# A nanobody against the periplasmic mercury ion-binding protein

The target was the periplasmic mercury ion-binding protein from Burkholderiales.

Target sequence: MKSLAILLGALAITAGAHAATDRSVILQVSNMTCATCPIAVRMSLEKVPGVESAKVDFKTKLAVVRFDSAKTTQEALMKATADAGFPSTLKRVQ

Starting nanobody, numbered sequentially along the chain: QVQLVESGGGLVQPGRSLRLSCAASGYDASIFTTAWYRQAPGKQRELVASIDDFGSTKYADSVKGRFTISRDNGKNTVYLQMNSLKPEDTAVYYCNVPELDYWGQGTQVTVSS

Folding the sequences together gives this model.
């Protein structure tokens, strides 16, 4: 019964590598009608804990988001953009 | 409208070099991955090289040390420098943006004496 003590030194040297829970999603984003809208969309996504990067293309209205699926979900990402005034839907899930 | 236009293919002798270009329009290539694939007659399409939005590159083992992928953000263009070409490199080369599932029309590379 006695566990543990262990010991498990945290050897998590995964800098720069994709973790097993890393995921990427493409959102089709509505209401991006102004030159600064991509900045607001990107910032809304970056505020979500677990988002590793967000890149927003104004011409296609797409946001590509990398995130830790252990910390957040694609539904939370869509809620974040919607709460900022930019409703989004999934374009592709990988 | 999104377009990917490959160019720079041709007929060359073994040991020579070519530079392929993938000119992107309608989107910002610097924020997405661009990959080069190739397909020889009767074979499956295979990944040759890719460059992601951070500038990190990957190469097929068969081309490592001979091919270099790069991006010029000012021209919205991704290049594949192909040195020390071999007959086995003969194929149609395609550029591709995997996040968006966009493909170019291809450019022929033929390496023959």
């Amino acid at each position: 019964m006695k566990s543990l003590a262990i010991l498990l030194g945290a050897l998590a040297i995964t800098a720069g590598a994709h973790a097993a829970t890393d995921r990427s999603v493409i959102l089709q984003v509505s209401n991006m009608t102004c030159a600064t809208c991509p900045i607001a969309v990107r910032m809304s996504l970056e505020k979500v804990p677990g988002v590793e990067s967000a890149k927003v293309d104004f011409k296609t209205k797409l946001a590509v988001v990398r995130f830790d699926s252990a910390k957040t979900t694609q539904e939370a990402l869509m809620k974040a953009t919607a709460d900022a005034g930019f409703p989004s839907t999934l374009k592709r899930v990988q | 409208q999104v377009q990917l236009v490959e160019s720079g293919g041709g007929l060359v002798q073994p040991g020579r070099s070519l530079r392929l270009s993938c000119a992107a329009s309608g989107y910002d290539a610097s924020i997405f991955t661009t990959a080069w694939y190739r397909q020889a007659p009767g074979k499956q399409r295979e990944l040759v090289a890719s460059i992601d939005d951070f500038g990190s590159t990957k190469y097929a083992d068969s081309v490592k040390g001979r091919f270099t992928i790069s991006r010029d953000n000012g021209k919205n263009t991704v290049y594949l420098q192909m040195n020390s070409l071999k007959p086995e490199d003969t194929a149609v080369y395609y550029c591709n943006v995997p996040e968006l599932d966009y493909w170019g029309q291809g450019t022929q590379v033929t390496v023959s004496s």

All structures and binding effects here were computed, and would need experiments to confirm them.

## CDR1 and CDR2 against the target's Lys55 strand

With Phe32→Leu in CDR1, the binder was predicted to bind far worse than the starting sequence. Phe32 had rested against the target's Asp57 and Val64, whereas the mutant could not be placed reliably on the target. Leucine is still hydrophobic, so the ring's size or flat face probably mattered.

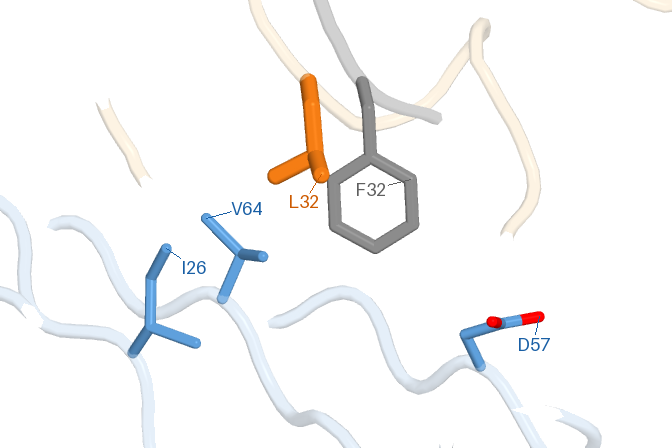
Phe32→Leu, with the old side chain in gray, the new one in orange, and target Ile26, Asp57 and Val64 in blue. In every panel, a dashed line is a polar contact in that particular model; only those that persist from model to model count as bonds in the text.

The thing to know about Phe32→Met/Glu99→Ile is that it greatly weakened the predicted interaction. A flexible chain replaced the ring, and CDR3 lost an acid that had only grazed target Ile26, Val64, Arg92 and Gln94. No clear binding mode emerged. Losing the ring may have been enough, although the two effects could not be separated.

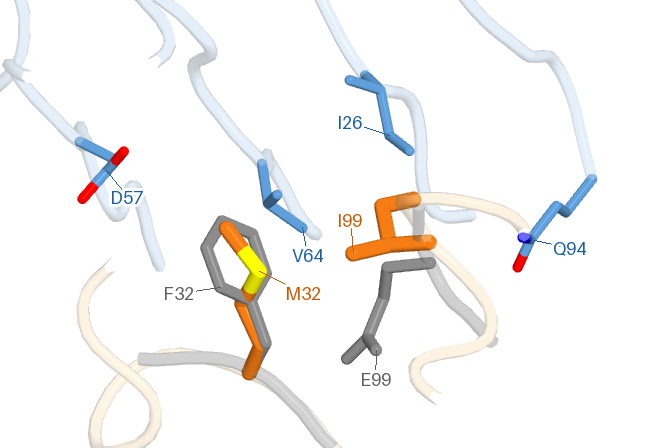
Phe32→Met/Glu99→Ile laid onto the parent's pose, near target Ile26, Asp57, Val64 and Gln94.

For Ile31→Phe, predicted affinity went down. Ile31 of CDR1 had lain against target Lys55 and Asp57, and with phenylalanine the docking became uncertain. Residues two apart on a strand point the same way, and the space beside this pair may have been too tight for a ring.

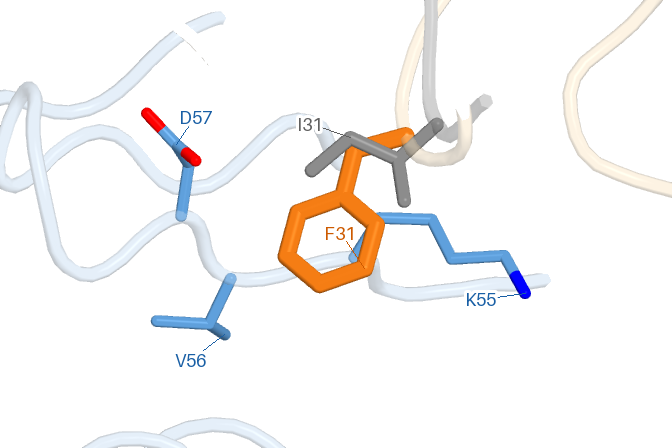
Ile31→Phe beside target Lys55, Val56 and Asp57.

Carrying Asp53→Glu/Tyr102→Phe, the binder was expected to bind worse. Asp53 in CDR2 had packed against target Lys55, making both a salt bridge and a backbone hydrogen bond with it, while Tyr102 in CDR3 had no lasting contact. Both substitutions were conservative and the charge was kept, so the contacts did not explain why this mutant lacked a settled position.

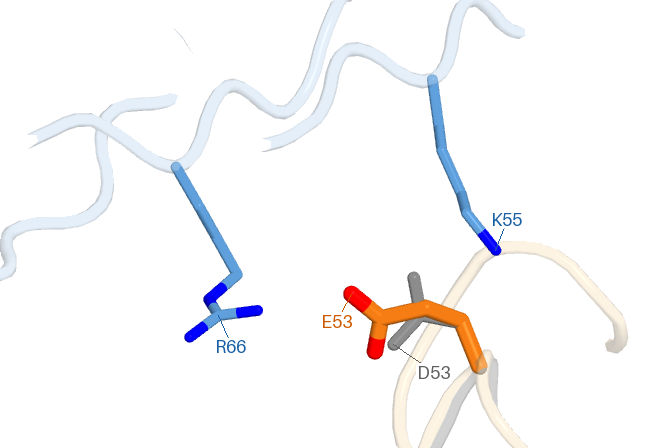
Asp53→Glu superposed on the parent's pose, with target Lys55 and Arg66.

Ile31→Arg/Asp53→Ser weakened the modelled interaction severely and left no dependable complex. Both original residues had touched target Lys55. Bringing a positive charge toward that lysine while removing its acidic partner was plausibly unfavorable on both counts.

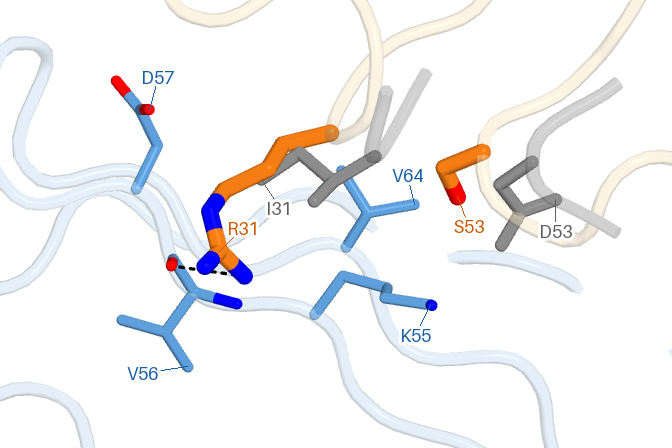
Ile31→Arg/Asp53→Ser near target Lys55, Val56, Asp57 and Val64.

The computed affinity of the Ile31→Gln mutant was sharply down. Isoleucine's packing on target Lys55 and Asp57 gave way to an ill-defined arrangement. Glutamine is longer, more flexible and polar, and together with the phenylalanine result this suggested a preference for a compact, beta-branched side chain.

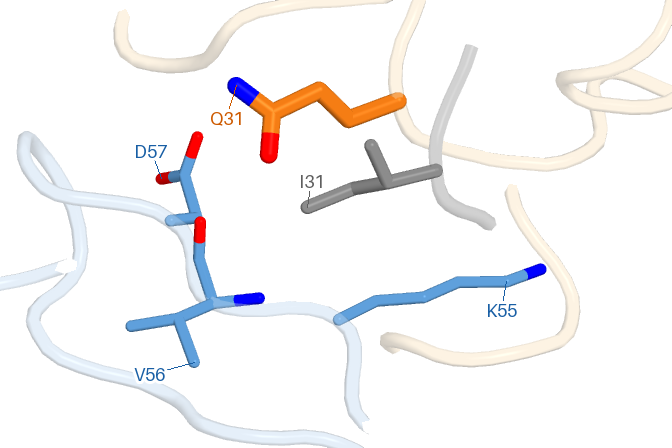
Ile31→Gln beside target Lys55, Val56 and Asp57.

## The rim and the flanks of the loops

With Gly26→Leu/Leu100→Met in place, predicted binding was worse. The binder's Gly26 had skimmed target Asp57, Lys59 and Thr60, and Leu100 had leaned on target Leu62; the mutant's contacts could not be assigned. Replacing glycine may have restricted the CDR1 backbone, or methionine may have packed less neatly than leucine.

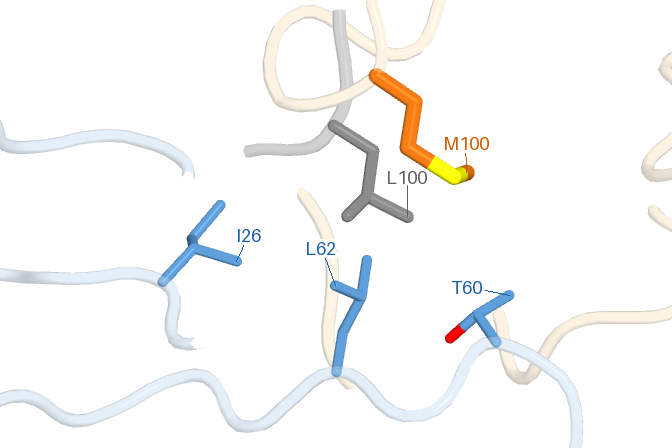
Leu100→Met near target Ile26, Thr60 and Leu62.

The main effect of Tyr27→Trp/Asp53→Leu was a much weaker predicted interaction, with no convincing orientation on the target. Tyr27 had only brushed target Asp57, Lys59 and Thr60. Leucine could not replace the salt bridge to target Lys55, which made it the likelier cause, though the larger ring was not cleared of blame.

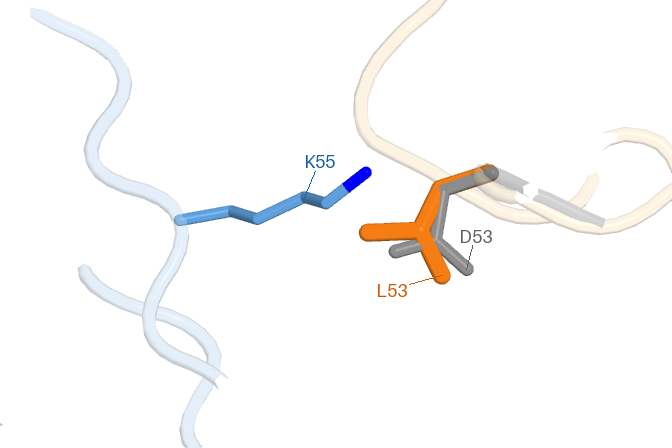
Asp53→Leu laid onto the parent's pose, facing target Lys55.

For Thr57→Pro in the binder's CDR2, predicted affinity stayed about level. Neither residue made a sustained contact with the target, which probably explains why even proline was tolerated. The substitution was not kept.

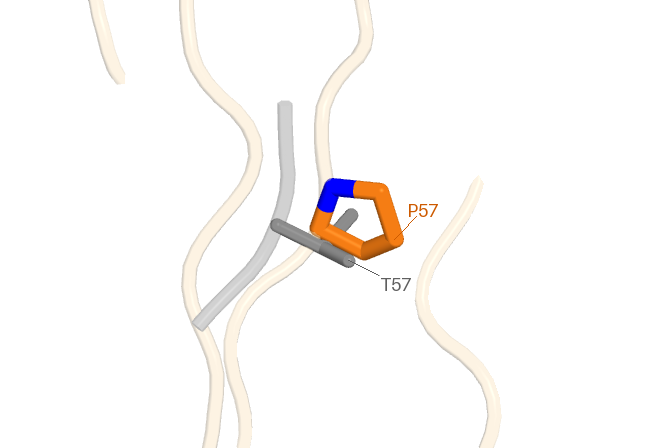
The binder's Thr57→Pro, with no target residue near enough to be drawn.

With Asp28→Ile, the binder was expected to bind far worse. Asp28 in CDR1 had formed a backbone hydrogen bond with target Asp57, and the mutant had no trustworthy placement. Such a bond need not depend on the side chain, so aspartate may have helped indirectly by shaping the loop, as it often does in turns.

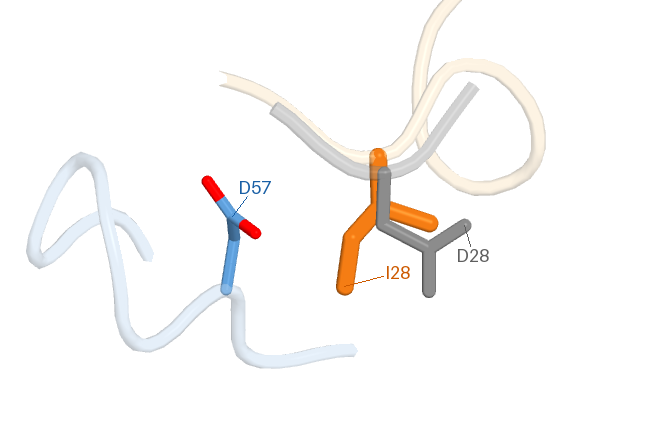
Asp28→Ile beside target Asp57.

Tyr27→Ala/Asp28→Tyr greatly weakened the computed interaction and left the complex unresolved. It removed the ring that had brushed target Asp57, Lys59 and Thr60, and put a bulky residue at the hydrogen-bonding position. This fitted a sensitivity at binder position 28, although alanine may have contributed.

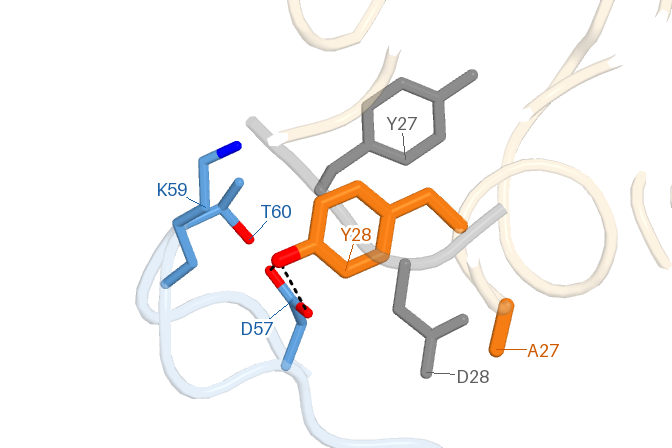
Tyr27→Ala/Asp28→Tyr near target Asp57, Lys59 and Thr60.

Predicted affinity for Tyr27→Leu was essentially flat. Leucine made the same glancing contacts as tyrosine with target Asp57, Lys59 and Thr60, so an aromatic ring appeared dispensable here. The starting design remained the parent sequence.

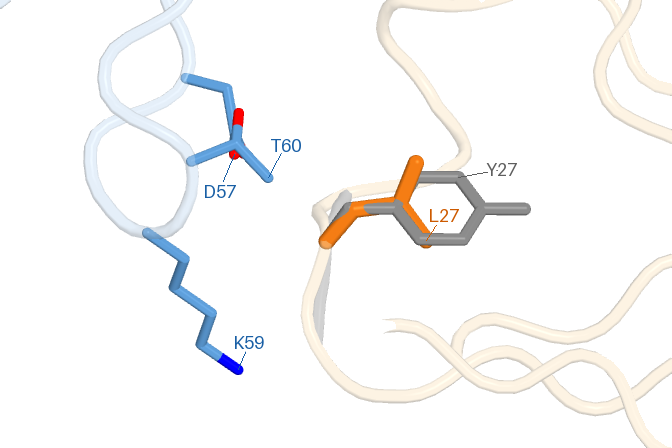
Tyr27→Leu near target Asp57, Lys59 and Thr60.

## The side chains around the target's Lys55

With Asp53→Phe in place, the binder was predicted to bind far worse, and it found no consistent seat on the target. This time position 53 was changed alone. A large neutral ring replaced the acid paired with target Lys55, so lost charge, crowding or both were plausible causes.

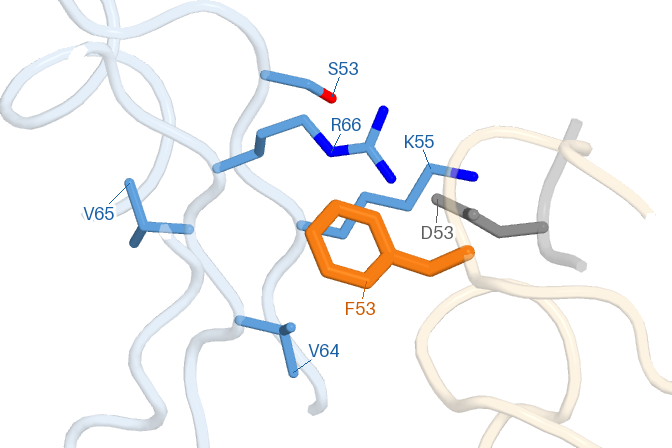
The binder's Asp53→Phe among target Ser53, Lys55, Val64, Val65 and Arg66.

The thing to know about Ile31→Thr/Asp53→Glu is that it strengthened the predicted interaction, and this mutant became the parent sequence. Threonine, beta-branched like isoleucine but smaller and more polar, kept the packing on target Lys55 and Asp57. Glu53 retained the packing and salt bridge with that lysine but gave up the backbone hydrogen bond.

In this complex Phe32 also reached target Lys55, and the binder's Glu99 formed a salt bridge with it, hinting at a small resettling of the interface. Glu53 had fared worse when paired with Phe102, and Thr31 was never tested alone, so the gain could be assigned only to the pair.

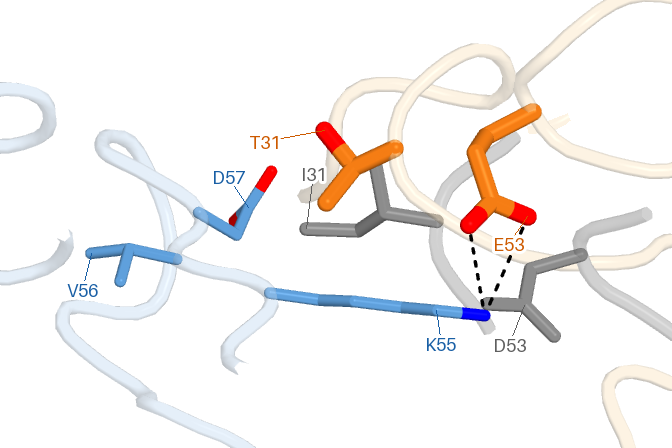
Ile31→Thr/Asp53→Glu against target Lys55, Val56 and Asp57.

For Glu99→Leu, computed affinity fell far below that of the new parent sequence. Glu99 had combined its salt bridge to target Lys55 with a backbone hydrogen bond to target Gln94, and with leucine no reliable interface remained. The lysine apparently needed this CDR3 acid even with Glu53 present.

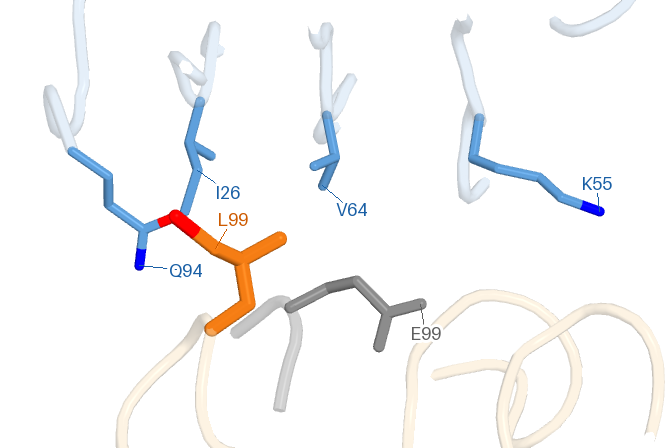
Glu99→Leu near target Ile26, Lys55, Val64 and Gln94.

With Glu53→Gln/Tyr102→Ile, binding was predicted to be far worse, and the geometry became uncertain. Glutamine has nearly the shape of glutamate but cannot form the salt bridge to target Lys55, while Tyr102 had only grazed target Leu62. That pointed to charge at position 53, though the second substitution prevented a clean test.

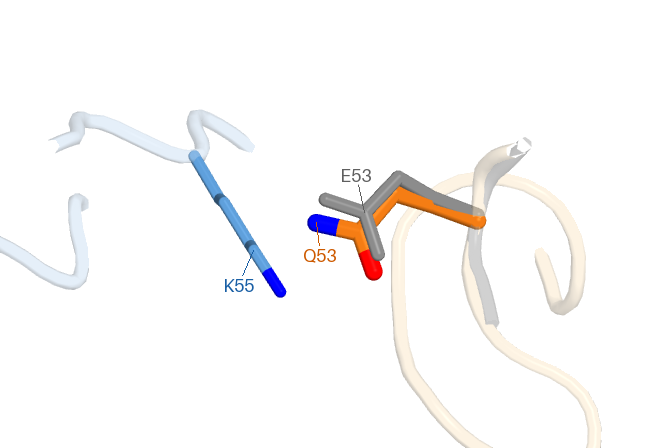
Glu53→Gln superposed on the parent's pose, facing target Lys55.

## CDR1 and the target's Asp57 to Thr60 segment

Tyr27→Arg/Asp28→Asn weakened the modelled interaction drastically, leaving no well-defined complex. Arginine put a positive charge where tyrosine had lightly touched target Lys59, and asparagine altered the residue making the backbone hydrogen bond to target Asp57. Repulsion or a change in loop shape could have been responsible.

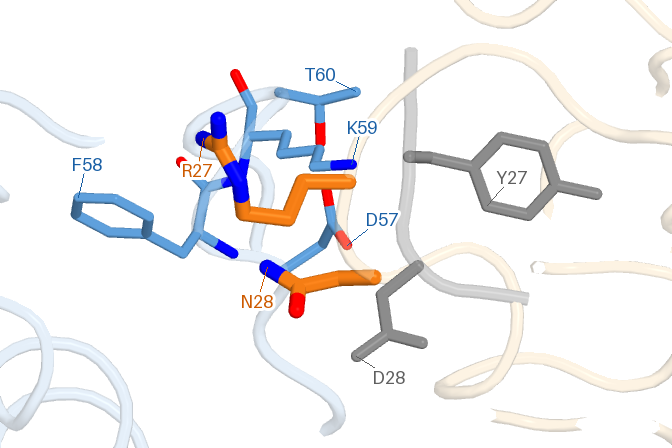
Tyr27→Arg/Asp28→Asn laid onto the parent's pose, with target Asp57, Phe58, Lys59 and Thr60.

For Thr31→Asp/Phe32→Tyr, predicted affinity dropped steeply, and the new contacts could not be read. Both parent residues had packed against target Lys55 and Asp57, with Phe32 also covering target Val64. The new acid may have repelled target Asp57, or the added hydroxyl may have fitted poorly against a hydrophobic surface.

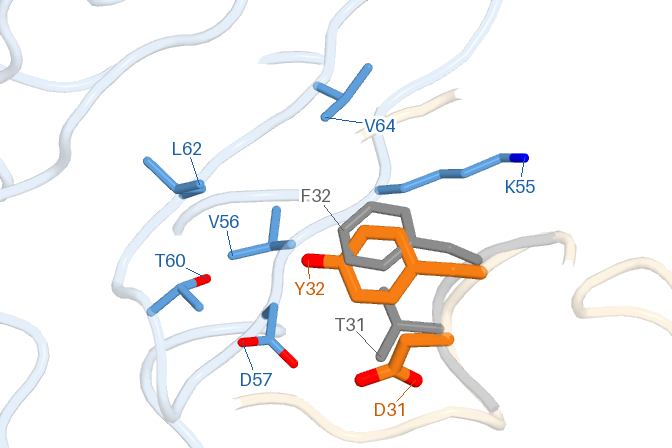
Thr31→Asp/Phe32→Tyr overlaid on the parent's pose, near target Lys55, Asp57, Leu62 and Val64.

With Tyr27→Phe in place, the binder was predicted to bind better, and the substitution was kept. Phenylalanine touched target Asp57, Lys59 and Thr60 as lightly as tyrosine had, while Thr31 stopped packing against target Asp57. These contacts did not explain why removing the hydroxyl helped.

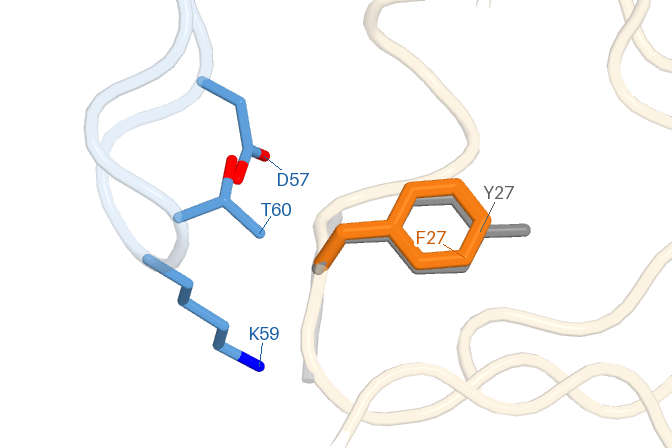
Tyr27→Phe near target Asp57, Lys59 and Thr60.

## The interface as a whole

The best design carried Tyr27→Phe/Ile31→Thr/Asp53→Glu. It was predicted to bind far better than the starting nanobody, although its interface was modelled with only moderate confidence.

Final sequence: QVQLVESGGGLVQPGRSLRLSCAASGFDASTFTTAWYRQAPGKQRELVASIDEFGSTKYADSVKGRFTISRDNGKNTVYLQMNSLKPEDTAVYYCNVPELDYWGQGTQVTVSS

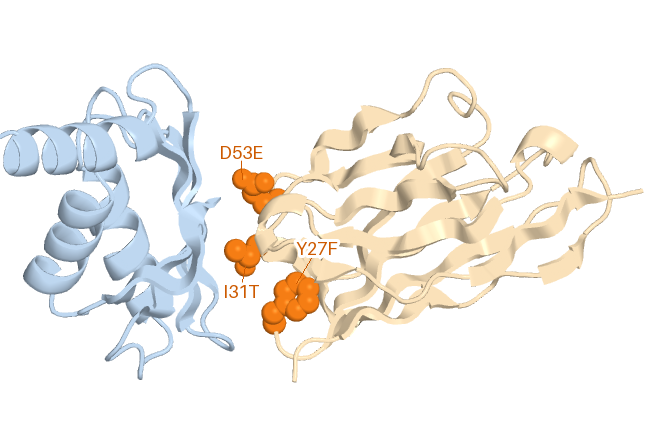
The final complex, with the target in pale blue, the binder in pale orange, and the side chains that differ from the start as orange spheres.

The predictions favored a binder that surrounded target Lys55. Glu53 and Glu99 paired with its charge, and both packed against it alongside Thr31 and Phe32. The Phe32 ring also lay against target Asp57 and Val64. Around this center, backbone hydrogen bonds linked Asp28 to target Asp57, Glu99 to target Gln94, and Leu100 to target Arg92. Leu100 now packed on target Val64, having started on target Leu62.

The favored binder side chains were acids at 53 and 99, phenylalanine at 32, aspartate at 28, and a compact, beta-branched residue at 31, with Thr31 and Glu53 the best combination tried. Position 27, at the rim, tolerated leucine and did best with phenylalanine. The predictions argued against replacing the acids at 28, 53 or 99 with hydrophobic residues, removing the ring at 32, or putting a long or bulky side chain at 31. Adding positive charge near the target's lysines also looked unfavorable, though that evidence came only from double mutants.